Scientist: What makes this site hard for a nanobody? The target is a NIPSNAP domain-containing protein from Actinomycetes, and the surface in question mixes aromatic rings, acidic side chains, an arginine or two and the exposed edge of a strand.

Colleague: The binder has to bury greasy surface against the rings without leaving the charges and the strand's backbone unpaired. These are the two chains, each numbered straight along its sequence.

Target: MFYEIRRYRTWPGMRDEWVEYMEGTVIPYMTGHGMAVVASLIDAEDPDGYLTMRRFASEAQHERVYAAVYETDRWKNEIYPMVEKLLDLDAVTVTRAAPTPHSPQP

Starting nanobody: QVQLVETGGGLVQPGGSLRLSCTASGFSLSYDPVTWYRQAPGKQRELVAVILPYGGKTNYTDSVRGRFTISRDNTKNMVYLQMNSLKPEDTAVYYCNVANTRSWGQGTQVTVSS

Backbone model:
Amino acid sequence: MFYEIRRYRTWPGMRDEWVEYMEGTVIPYMTGHGMAVVASLIDAEDPDGYLTMRRFASEAQHERVYAAVYETDRWKNEIYPMVEKLLDLDAVTVTRAAPTPHSPQP
Amino acid sequence: QVQLVETGGGLVQPGGSLRLSCTASGFSLSYDPVTWYRQAPGKQRELVAVILPYGGKTNYTDSVRGRFTISRDNTKNMVYLQMNSLKPEDTAVYYCNVANTRSWGQGTQVTVSS
């Protein structure tokens, strides 16, 4: 089991629109394809900062979920263009993390 | 674990060409931005080129625009940097990175000298 922690920055002024799109469209789409999205958070100090977390049981499950989410026409032709419009993707960061033995499980 | 491997560096004369390759194990290069950086001795690591996913837009630092081309082959989990019209100032260790992770490869040395 491991987590992906993703930090995004929106283009200036776009965070409210991004949160609405992420929570209304992207997260339901991802969870509908088997991705465990476990957090949707805004940065309290950076007005353009946003964080999300994903949980995966294994690398094999991660590969299957990623193919299911990202290899569709809907992702390529509808969702990704909107993501690119709202996010400064050059600024994305991804951190892999393992839970500690007693970590609360979201 | 994520491991990035850069290859294709070498010694080349001014005006020559090289093609660098970036691959990863334990991580897909297909779904996130991939960036080439370079670092000359005694200098900070600087961005060279970025490629976004899905037919993705590219961007280049001004000093390489028109000479370097970043490209992606998702079937091989590889990203390339084609470097043409090489100049001595392009001499550096070249690194790739995916999604600005903290995982760095060893890089590949490019040396341009007469």
């Amino acid at each position: 089991m491991f987590y992906e922690i993703r930090r995004y920055r929106t283009w200036p002024g776009m965070r409210d629109e991004w949160v609405e799109y992420m929570e209304g469209t992207v997260i339901p789409y991802m969870t509908g394809h088997g991705m465990a999205v476990v957090a949707s958070l805004i940065d309290a100090e950076d007005p353009d900062g946003y964080l999300t977390m994903r949980r995966f049981a294994s690398e094999a499950q991660h590969e299957r979920v990623y193919a299911a989410v990202y290899e569709t026409d809907r992702w390529k032709n509808e969702i990704y263009p909107m993501v690119e419009k709202l996010l400064d993707l050059d600024a994305v960061t991804v951190t892999r993390a393992a839970p500690t033995p007693h970590s609360p499980q979201p | 674990q994520v491991q990035l491997v850069e290859t294709g560096g070498g010694l080349v004369q001014p005006g020559g060409s090289l093609r660098l390759s970036c691959t990863a194990s334990g991580f897909s290069l297909s779904y996130d931005p991939v960036t080439w950086y370079r670092q000359a001795p005694g200098k900070q690591r600087e961005l060279v080129a970025v490629i976004l996913p899905y037919g993705g837009k590219t961007n280049y630092t001004d000093s390489v625009r028109g000479r370097f081309t970043i490209s992606r082959d998702n079937t091989k989990n590889m990203v390339y940097l084609q470097m043409n019209s090489l100049k001595p100032e392009d001499t550096a260790v070249y690194y790739c990175n995916v999604a600005n992770t903290r995982s760095w490869g060893q890089g590949t040395q490019v040396t341009v000298s007469s």

Scientist: How far can we trust what follows?

Colleague: The structures and the outcomes both come from computation, not from the bench, so treat every effect on binding as a reasonable guess. Each mutation is made on the best design so far, the reference, which changes only when a variant is predicted to do better.

Scientist: Start in CDR1, the first binding loop. Is binding to the target enhanced by the F27L variant?

Colleague: Yes, predicted binding is enhanced, and F27L becomes the reference. Phe27 makes only slight contact with the target's Glu4 and Arg96. Leu27 packs against the target's Tyr66 and Val94, and the backbone of the binder's Gln1 gains a hydrogen bond to the target's Glu59. Probably the smaller, flexible aliphatic chain suits this greasy spot better than a rigid ring.

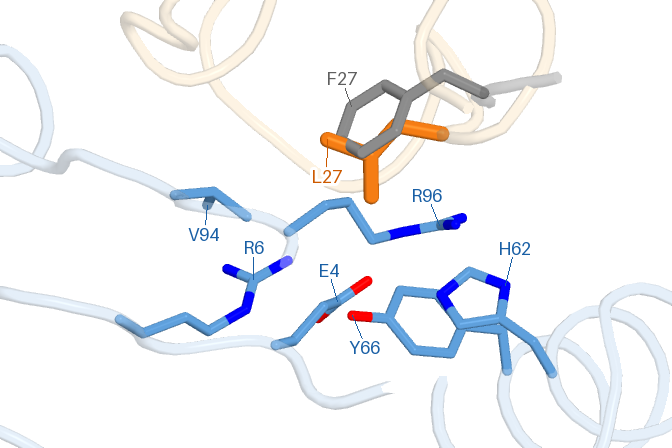
F27L near the target's Tyr66, Val94 and Arg96, with the old side chain gray, the new one orange and the target's residues blue. Only one of the repeated predictions is pictured each time, with dashes for its possible hydrogen bonds; the discussion ignores those that don't recur across predictions.

Scientist: Next, D32P+A99M, one mutation in CDR1 and one in CDR3. Is it predicted to strengthen or weaken binding?

Colleague: Predicted to weaken it, by a wide margin. Asp32 forms a salt bridge with the target's Arg6, and Pro32 has no steady contact. Met99 keeps Ala99's backbone pairing and packing with the target's Val94. Leu27 also loses its packing. The likely problem is an arginine left without its acidic partner, though the pair can't be separated here.

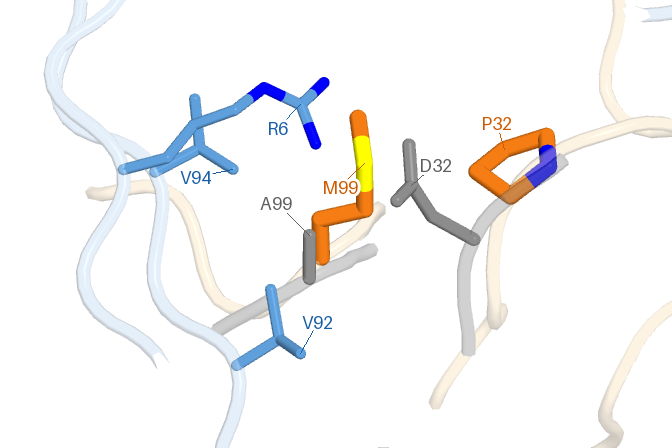
D32P+A99M near the target's Arg6, Val92 and Val94.

Scientist: Where does D32S+T101E, again CDR1 with CDR3, stand relative to the reference?

Colleague: Far behind the reference, by prediction. Ser32 makes no steady contact, so the salt bridge to the target's Arg6 goes again. Glu101 still packs on the target's Val94, as Thr101 does, but Leu27 lets go of Tyr66 and Val94. Serine carries no charge to offer the arginine, which may be part of the cost; the share due to T101E is unknown.

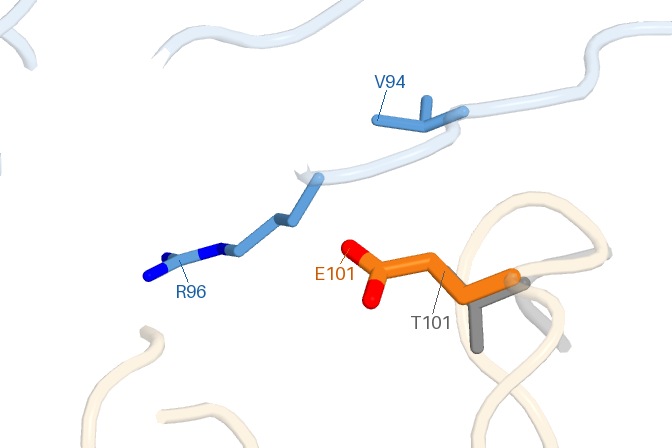
T101E near the target's Val94 and Arg96.

Scientist: Over to CDR2. Is binding enhanced by V50I+Y54R?

Colleague: No, it is predicted to be diminished. Ile50 packs on the target's Asp90, which Val50 only grazes. Tyr54 hydrogen-bonds to Trp75 and to the backbone of Tyr70, and packs on Trp75, Lys76 and Tyr80. Arg54 keeps only the packing on Lys76 and Tyr80. Placing a positive charge beside the target's lysine is a plausible fault, but the two mutations come together.

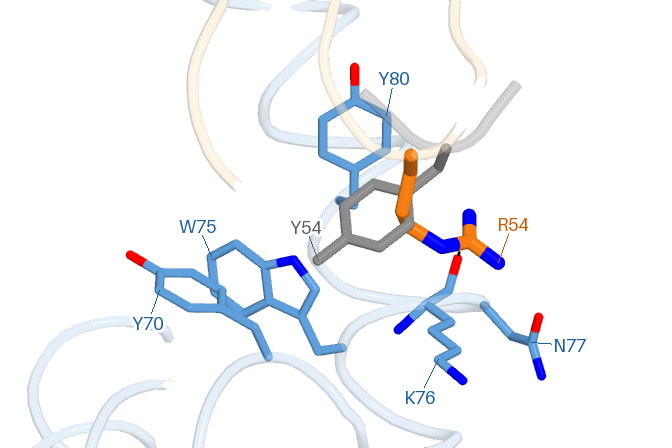
Y54R near the target's Tyr70, Trp75, Lys76 and Tyr80.

Scientist: Also in CDR2, is L52N predicted to strengthen or weaken binding?

Colleague: Predicted to weaken it. Leu52 packs on the target's Glu84. Asn52 hydrogen-bonds to that glutamate and packs on Leu89, yet Leu27 loses Tyr66 and Pro33 loses Val92. The new hydrogen bond evidently doesn't pay for the change; perhaps a short polar side chain covers too little greasy surface.

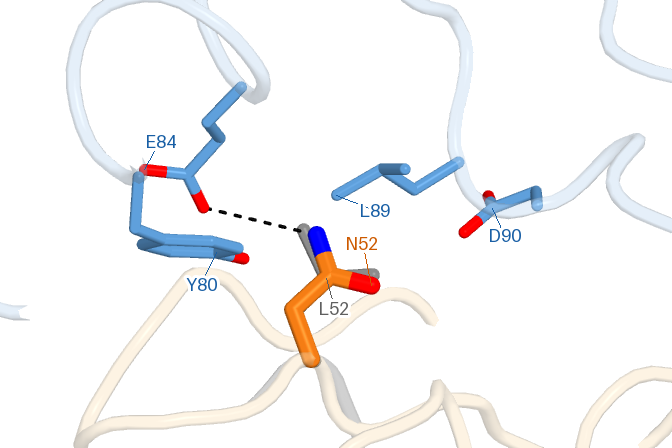
L52N near the target's Glu84, Leu89 and Asp90.

Scientist: And L27F+L52N, which pairs that asparagine with a phenylalanine in CDR1? Where does it stand?

Colleague: Far behind the reference, by prediction. Phe27 packs on the target's Arg96 in place of Tyr66 and Val94, and Asn52 touches Leu89 without the hydrogen bond to Glu84. L52N is already predicted to be harmful alone, and the bulkier ring at 27 seems to add to the harm, in line with the first round.

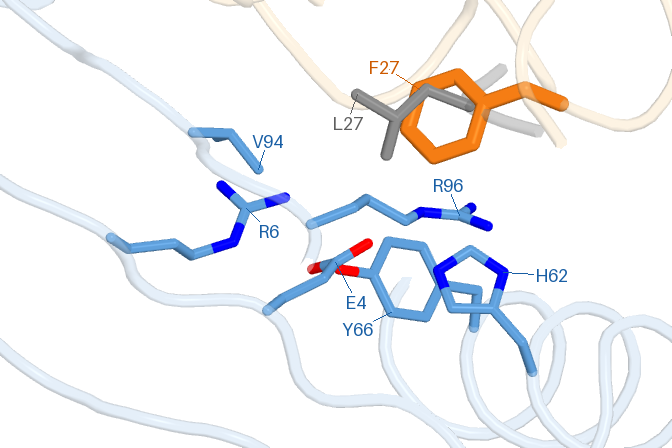
L27F near the target's Tyr66, Val94 and Arg96.

Scientist: Now CDR3. Is binding enhanced by N100G+R102L?

Colleague: No, it is predicted to be strongly diminished. The side chain of Asn100 hydrogen-bonds to the backbone of the target's Asp90 and Val92, and it packs on Thr93. Gly100 only skims this stretch. Arg102 has little contact to begin with, and Leu102 has none that lasts. Glycine has no side chain to hydrogen-bond with, which probably matters most, though the pair isn't split.

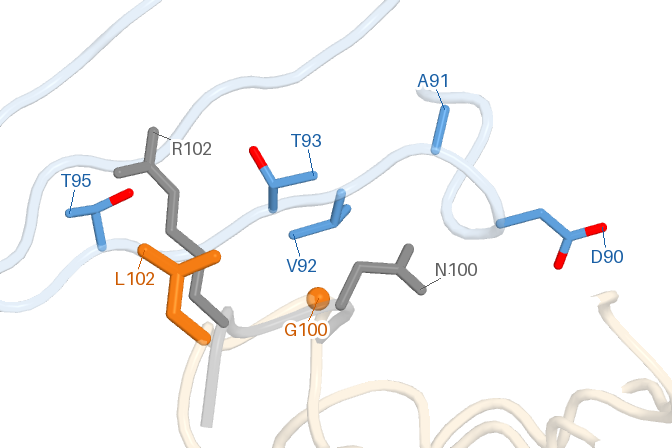
N100G+R102L near the target's Asp90, Val92 and Thr93.

Scientist: Back in CDR1, is Y31L predicted to strengthen or weaken binding?

Colleague: Predicted to weaken it, and strongly. Tyr31 packs on the target's Tyr66, Tyr70 and Glu71 and hydrogen-bonds to Glu71. Leu31 keeps only the packing on the two tyrosines. Since this mutation stands alone, the loss is its own: leucine has neither the ring nor the hydroxyl, and either may count.

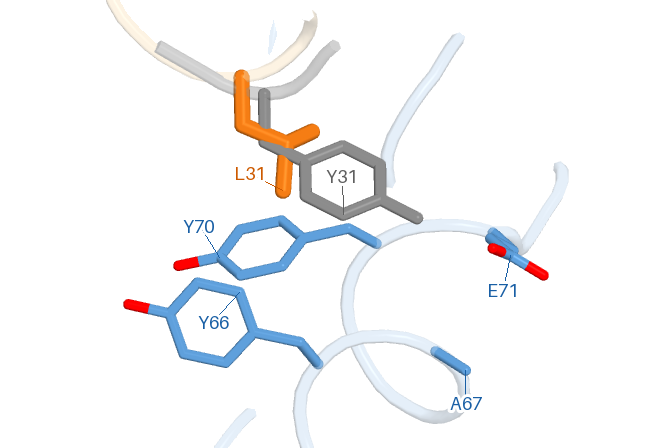
Y31L near the target's Tyr66, Tyr70 and Glu71.

Scientist: Where does N100V, a single mutation in CDR3, stand?

Colleague: Far behind the reference, by prediction. Val100 makes only faint contact with the target's Val94, and the hydrogen bonds to the backbone of Asp90 and Val92 vanish. Valine's side chain can't hydrogen-bond, which is the simplest explanation, and here no second mutation blurs it.

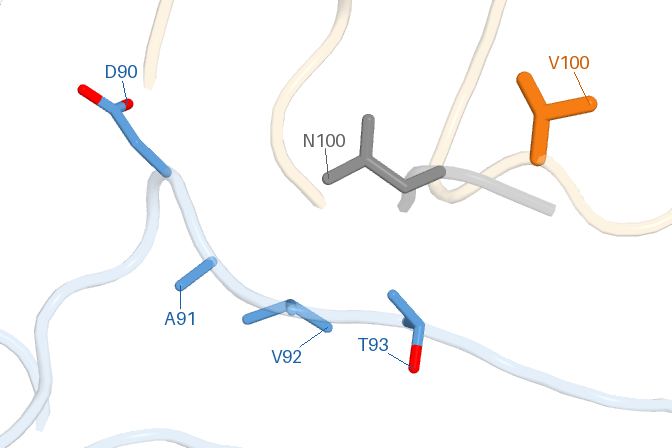
N100V near the target's Asp90, Val92 and Thr93.

Scientist: Is binding enhanced by G26S+Y31F, both in CDR1?

Colleague: No, it is predicted to be diminished. Phe31 keeps all of Tyr31's packing but loses the hydrogen bond to the target's Glu71. Ser26 gives up the backbone hydrogen bond that Gly26 makes to Arg96, and Leu27 loses its packing too. The missing hydroxyl likely contributes, but so may the serine.

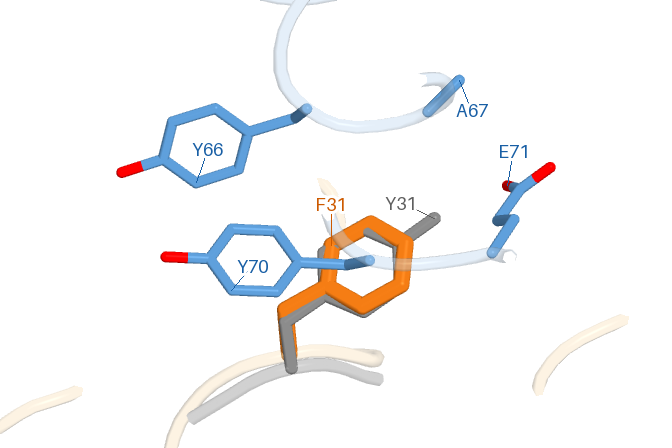
Y31F near the target's Tyr66, Tyr70 and Glu71, from the G26S+Y31F variant.

Scientist: The same phenylalanine with a CDR3 change, Y31F+N100D: stronger or weaker?

Colleague: Predicted to be much weaker. Phe31 again packs without its hydrogen bond. Asp100 loses the hydrogen bonds to the backbone of the target's Asp90 and Val92 and barely meets Val92 and Thr93. An acid placed near the target's own Asp90 may well be repelled, though both mutations could share the blame.

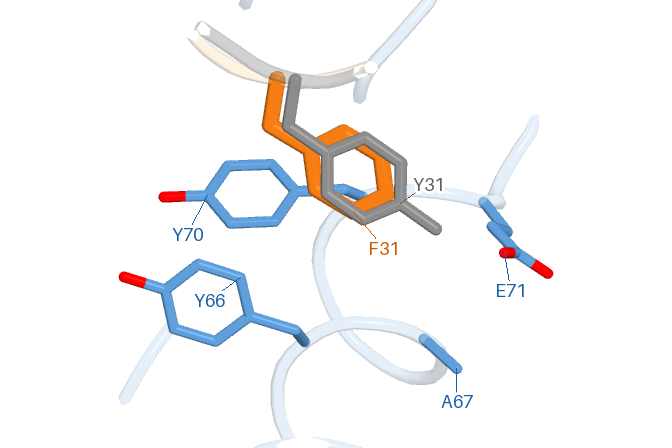
Y31F near the target's Tyr66, Tyr70 and Glu71, from the Y31F+N100D variant.

Scientist: Where does L52Y+R102H, CDR2 with CDR3, stand?

Colleague: Ahead of the reference, by prediction, so it takes over that role. Tyr52 packs on the target's Leu89 and Asp90 and hydrogen-bonds to Asp90, where Leu52 packs on Glu84. His102 only brushes Thr93 and Thr95. Gln1's hydrogen bond to Glu59 disappears, so that contact seems dispensable. A tyrosine can both pack and hydrogen-bond, which probably helps, but R102H isn't ruled out as a contributor.

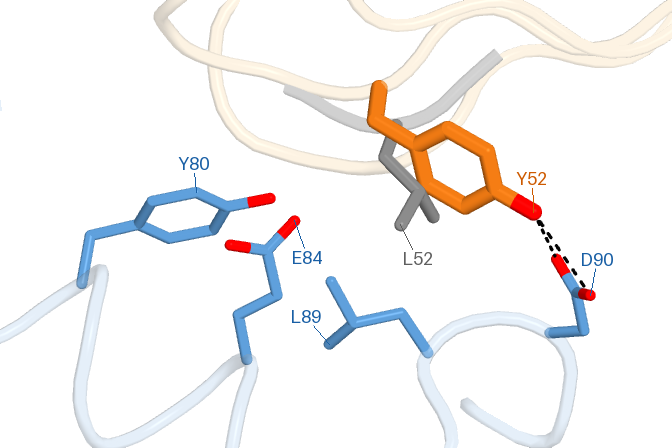
L52Y near the target's Glu84, Leu89 and Asp90.

Scientist: On that new reference, is binding enhanced by P33I in CDR1?

Colleague: No, it is predicted to be diminished. Pro33 packs on the target's Leu89; Ile33 packs on Asp90 instead. Val2 gains packing on Arg96 and the backbone of Pro53 a hydrogen bond to Tyr80, but Leu27 and Thr101 both lose theirs. A greasy side chain against an acid is probably a poor trade for one against leucine.

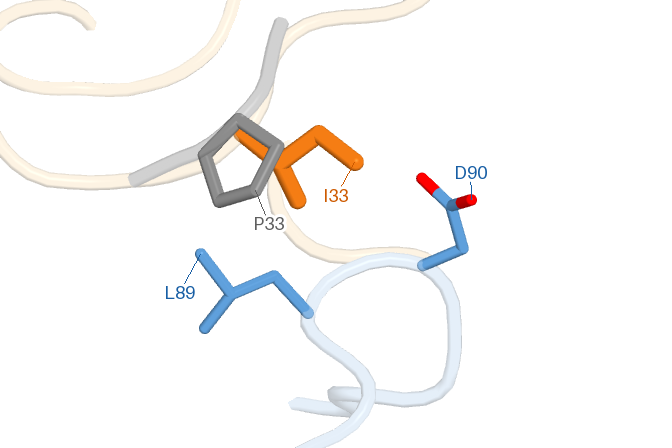
P33I near the target's Leu89 and Asp90.

Scientist: Is L27Y+Y52M, in CDR1 and CDR2, predicted to strengthen or weaken binding?

Colleague: Predicted to weaken it greatly. Tyr27 hydrogen-bonds to the target's Arg6 but gives up Tyr66 and Val94. Met52 still packs on Leu89 and Asp90, without the hydrogen bond to Asp90. Tyr54 also loses its hydrogen bond to the backbone of Tyr70. Position 27 again appears to disfavor an aromatic ring, and methionine can't replace tyrosine's hydroxyl; their shares are unclear.

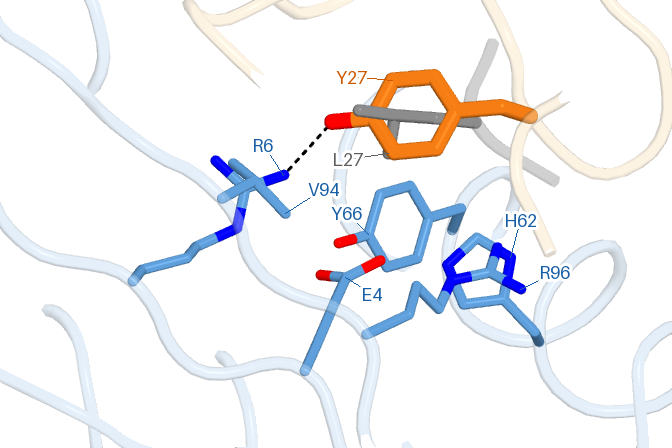
L27Y near the target's Arg6, Tyr66 and Val94.

Scientist: Where does P33T+N100H, CDR1 with CDR3, stand?

Colleague: Far behind the reference, by prediction. His100 keeps the hydrogen bonds to the backbone of the target's Asp90 and Val92 and adds packing on Asp90. Thr33, though, hardly meets Leu89, and Leu27 loses Tyr66. Threonine's smaller greasy surface may be one cause, but the contacts don't fully explain so large a drop.

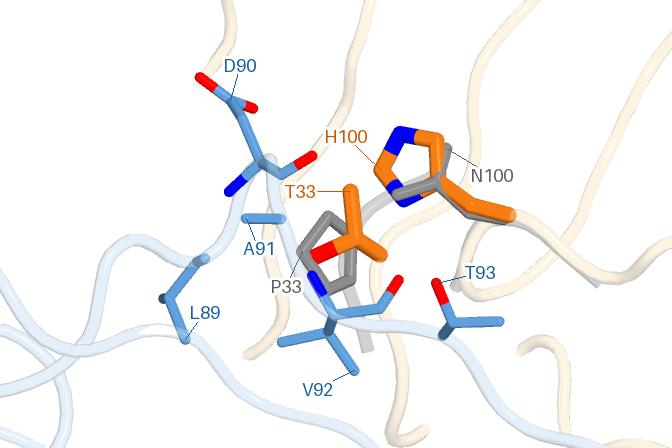
P33T+N100H near the target's Leu89, Asp90 and Val92.

Scientist: Is binding enhanced by P33Q+N100S, at the same two positions?

Colleague: No, it is predicted to be strongly diminished. The model doesn't settle on a reliable placement for this variant, so there are no new contacts to interpret. All that can be said is that Pro33's packing on the target's Leu89 and Asn100's hydrogen bonds can't be counted on.

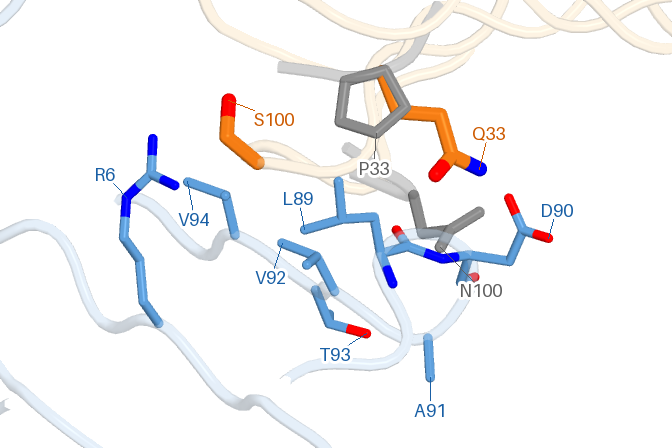
P33Q+N100S laid onto the earlier design's pose, near the target's Leu89, Asp90 and Val92.

Scientist: Is P53N+T101S, CDR2 with CDR3, predicted to strengthen or weaken binding?

Colleague: Predicted to weaken it, by a large margin. Asn53 still packs on the target's Tyr80, as Pro53 does. Ser101 barely reaches Val94, where Thr101 packs, and Leu27 loses its packing. Serine lacks threonine's methyl group, a possible factor, but that seems small beside the predicted loss.

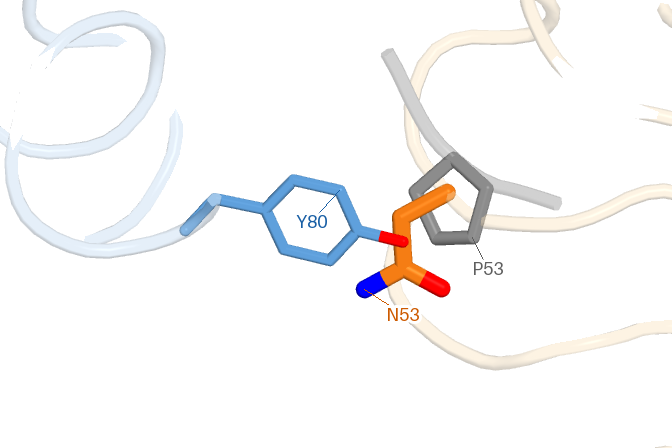
P53N near the target's Tyr80.

Scientist: And P53W, on its own in CDR2? Where does it stand?

Colleague: Behind the reference, by prediction. Trp53 packs on the target's Tyr70, Trp75, Lys76 and Tyr80, far more than Pro53's hold on Tyr80. Yet Tyr54 loses its hydrogen bond to the backbone of Tyr70, and Leu27 loses Tyr66 and Val94. The bulk of tryptophan may be displacing better contacts nearby.

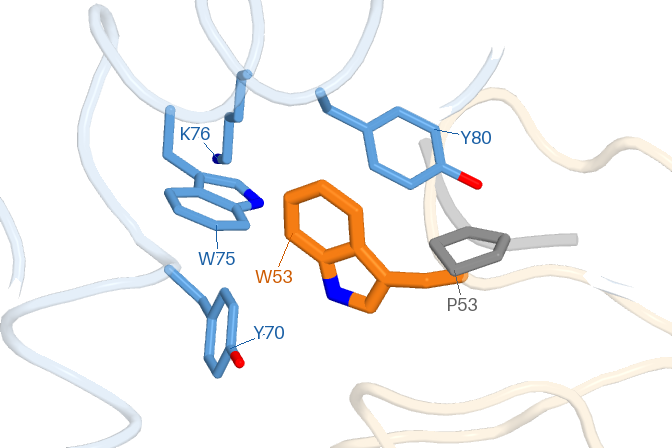
P53W near the target's Tyr70, Trp75, Lys76 and Tyr80.

Scientist: So which design finishes best?

Colleague: The one carrying F27L and then L52Y+R102H, predicted to bind far better than the starting nanobody.

Final nanobody: QVQLVETGGGLVQPGGSLRLSCTASGLSLSYDPVTWYRQAPGKQRELVAVIYPYGGKTNYTDSVRGRFTISRDNTKNMVYLQMNSLKPEDTAVYYCNVANTHSWGQGTQVTVSS

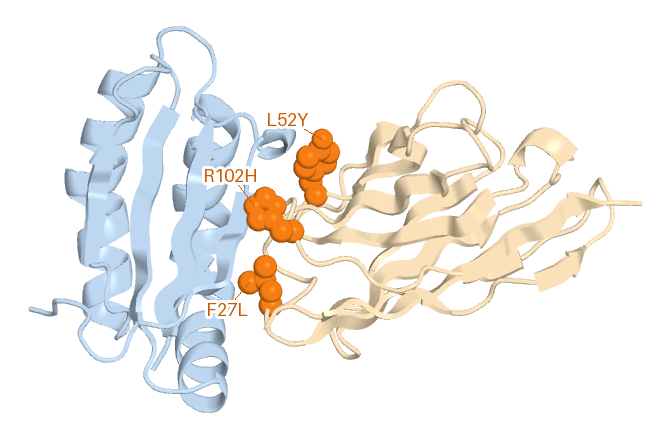
The whole final complex, target pale blue and binder pale orange, with the side chains that differ from the start as orange spheres.

Scientist: What does this target want from a binder, then?

Colleague: The predictions favor a medium-sized aliphatic at 27, resting on the target's Tyr66 and Val94; aromatic rings do worse there. At 31 they favor tyrosine, for its ring and its hydrogen bond to Glu71. Leucine fails alone, while phenylalanine is seen only with partners. Position 100 wants asparagine, reaching the backbone of Asp90 and Val92. Valine fails alone, and glycine, aspartate, histidine and serine all fail in company.

Scientist: And the less certain positions?

Colleague: Tyrosine looks best at 52, over Leu89 and Asp90, though it arrives with R102H; asparagine there is unfavorable. Proline is favored at 33, against Leu89, and at 53, against Tyr80. An acid at 32 to pair with Arg6, and tyrosine at 54 beside Trp75, look worth keeping, but their replacements are only tried in pairs. Lys57, in a salt bridge with Glu84, is never varied.

Scientist: What should a designer avoid?

Colleague: Judging a mutation only by the contact it adds. Asn52 gains a hydrogen bond and Trp53 gains broad packing, yet both are predicted to weaken binding as contacts elsewhere slip, often those of Leu27. The predictions favor additions that leave the rest of the interface in place.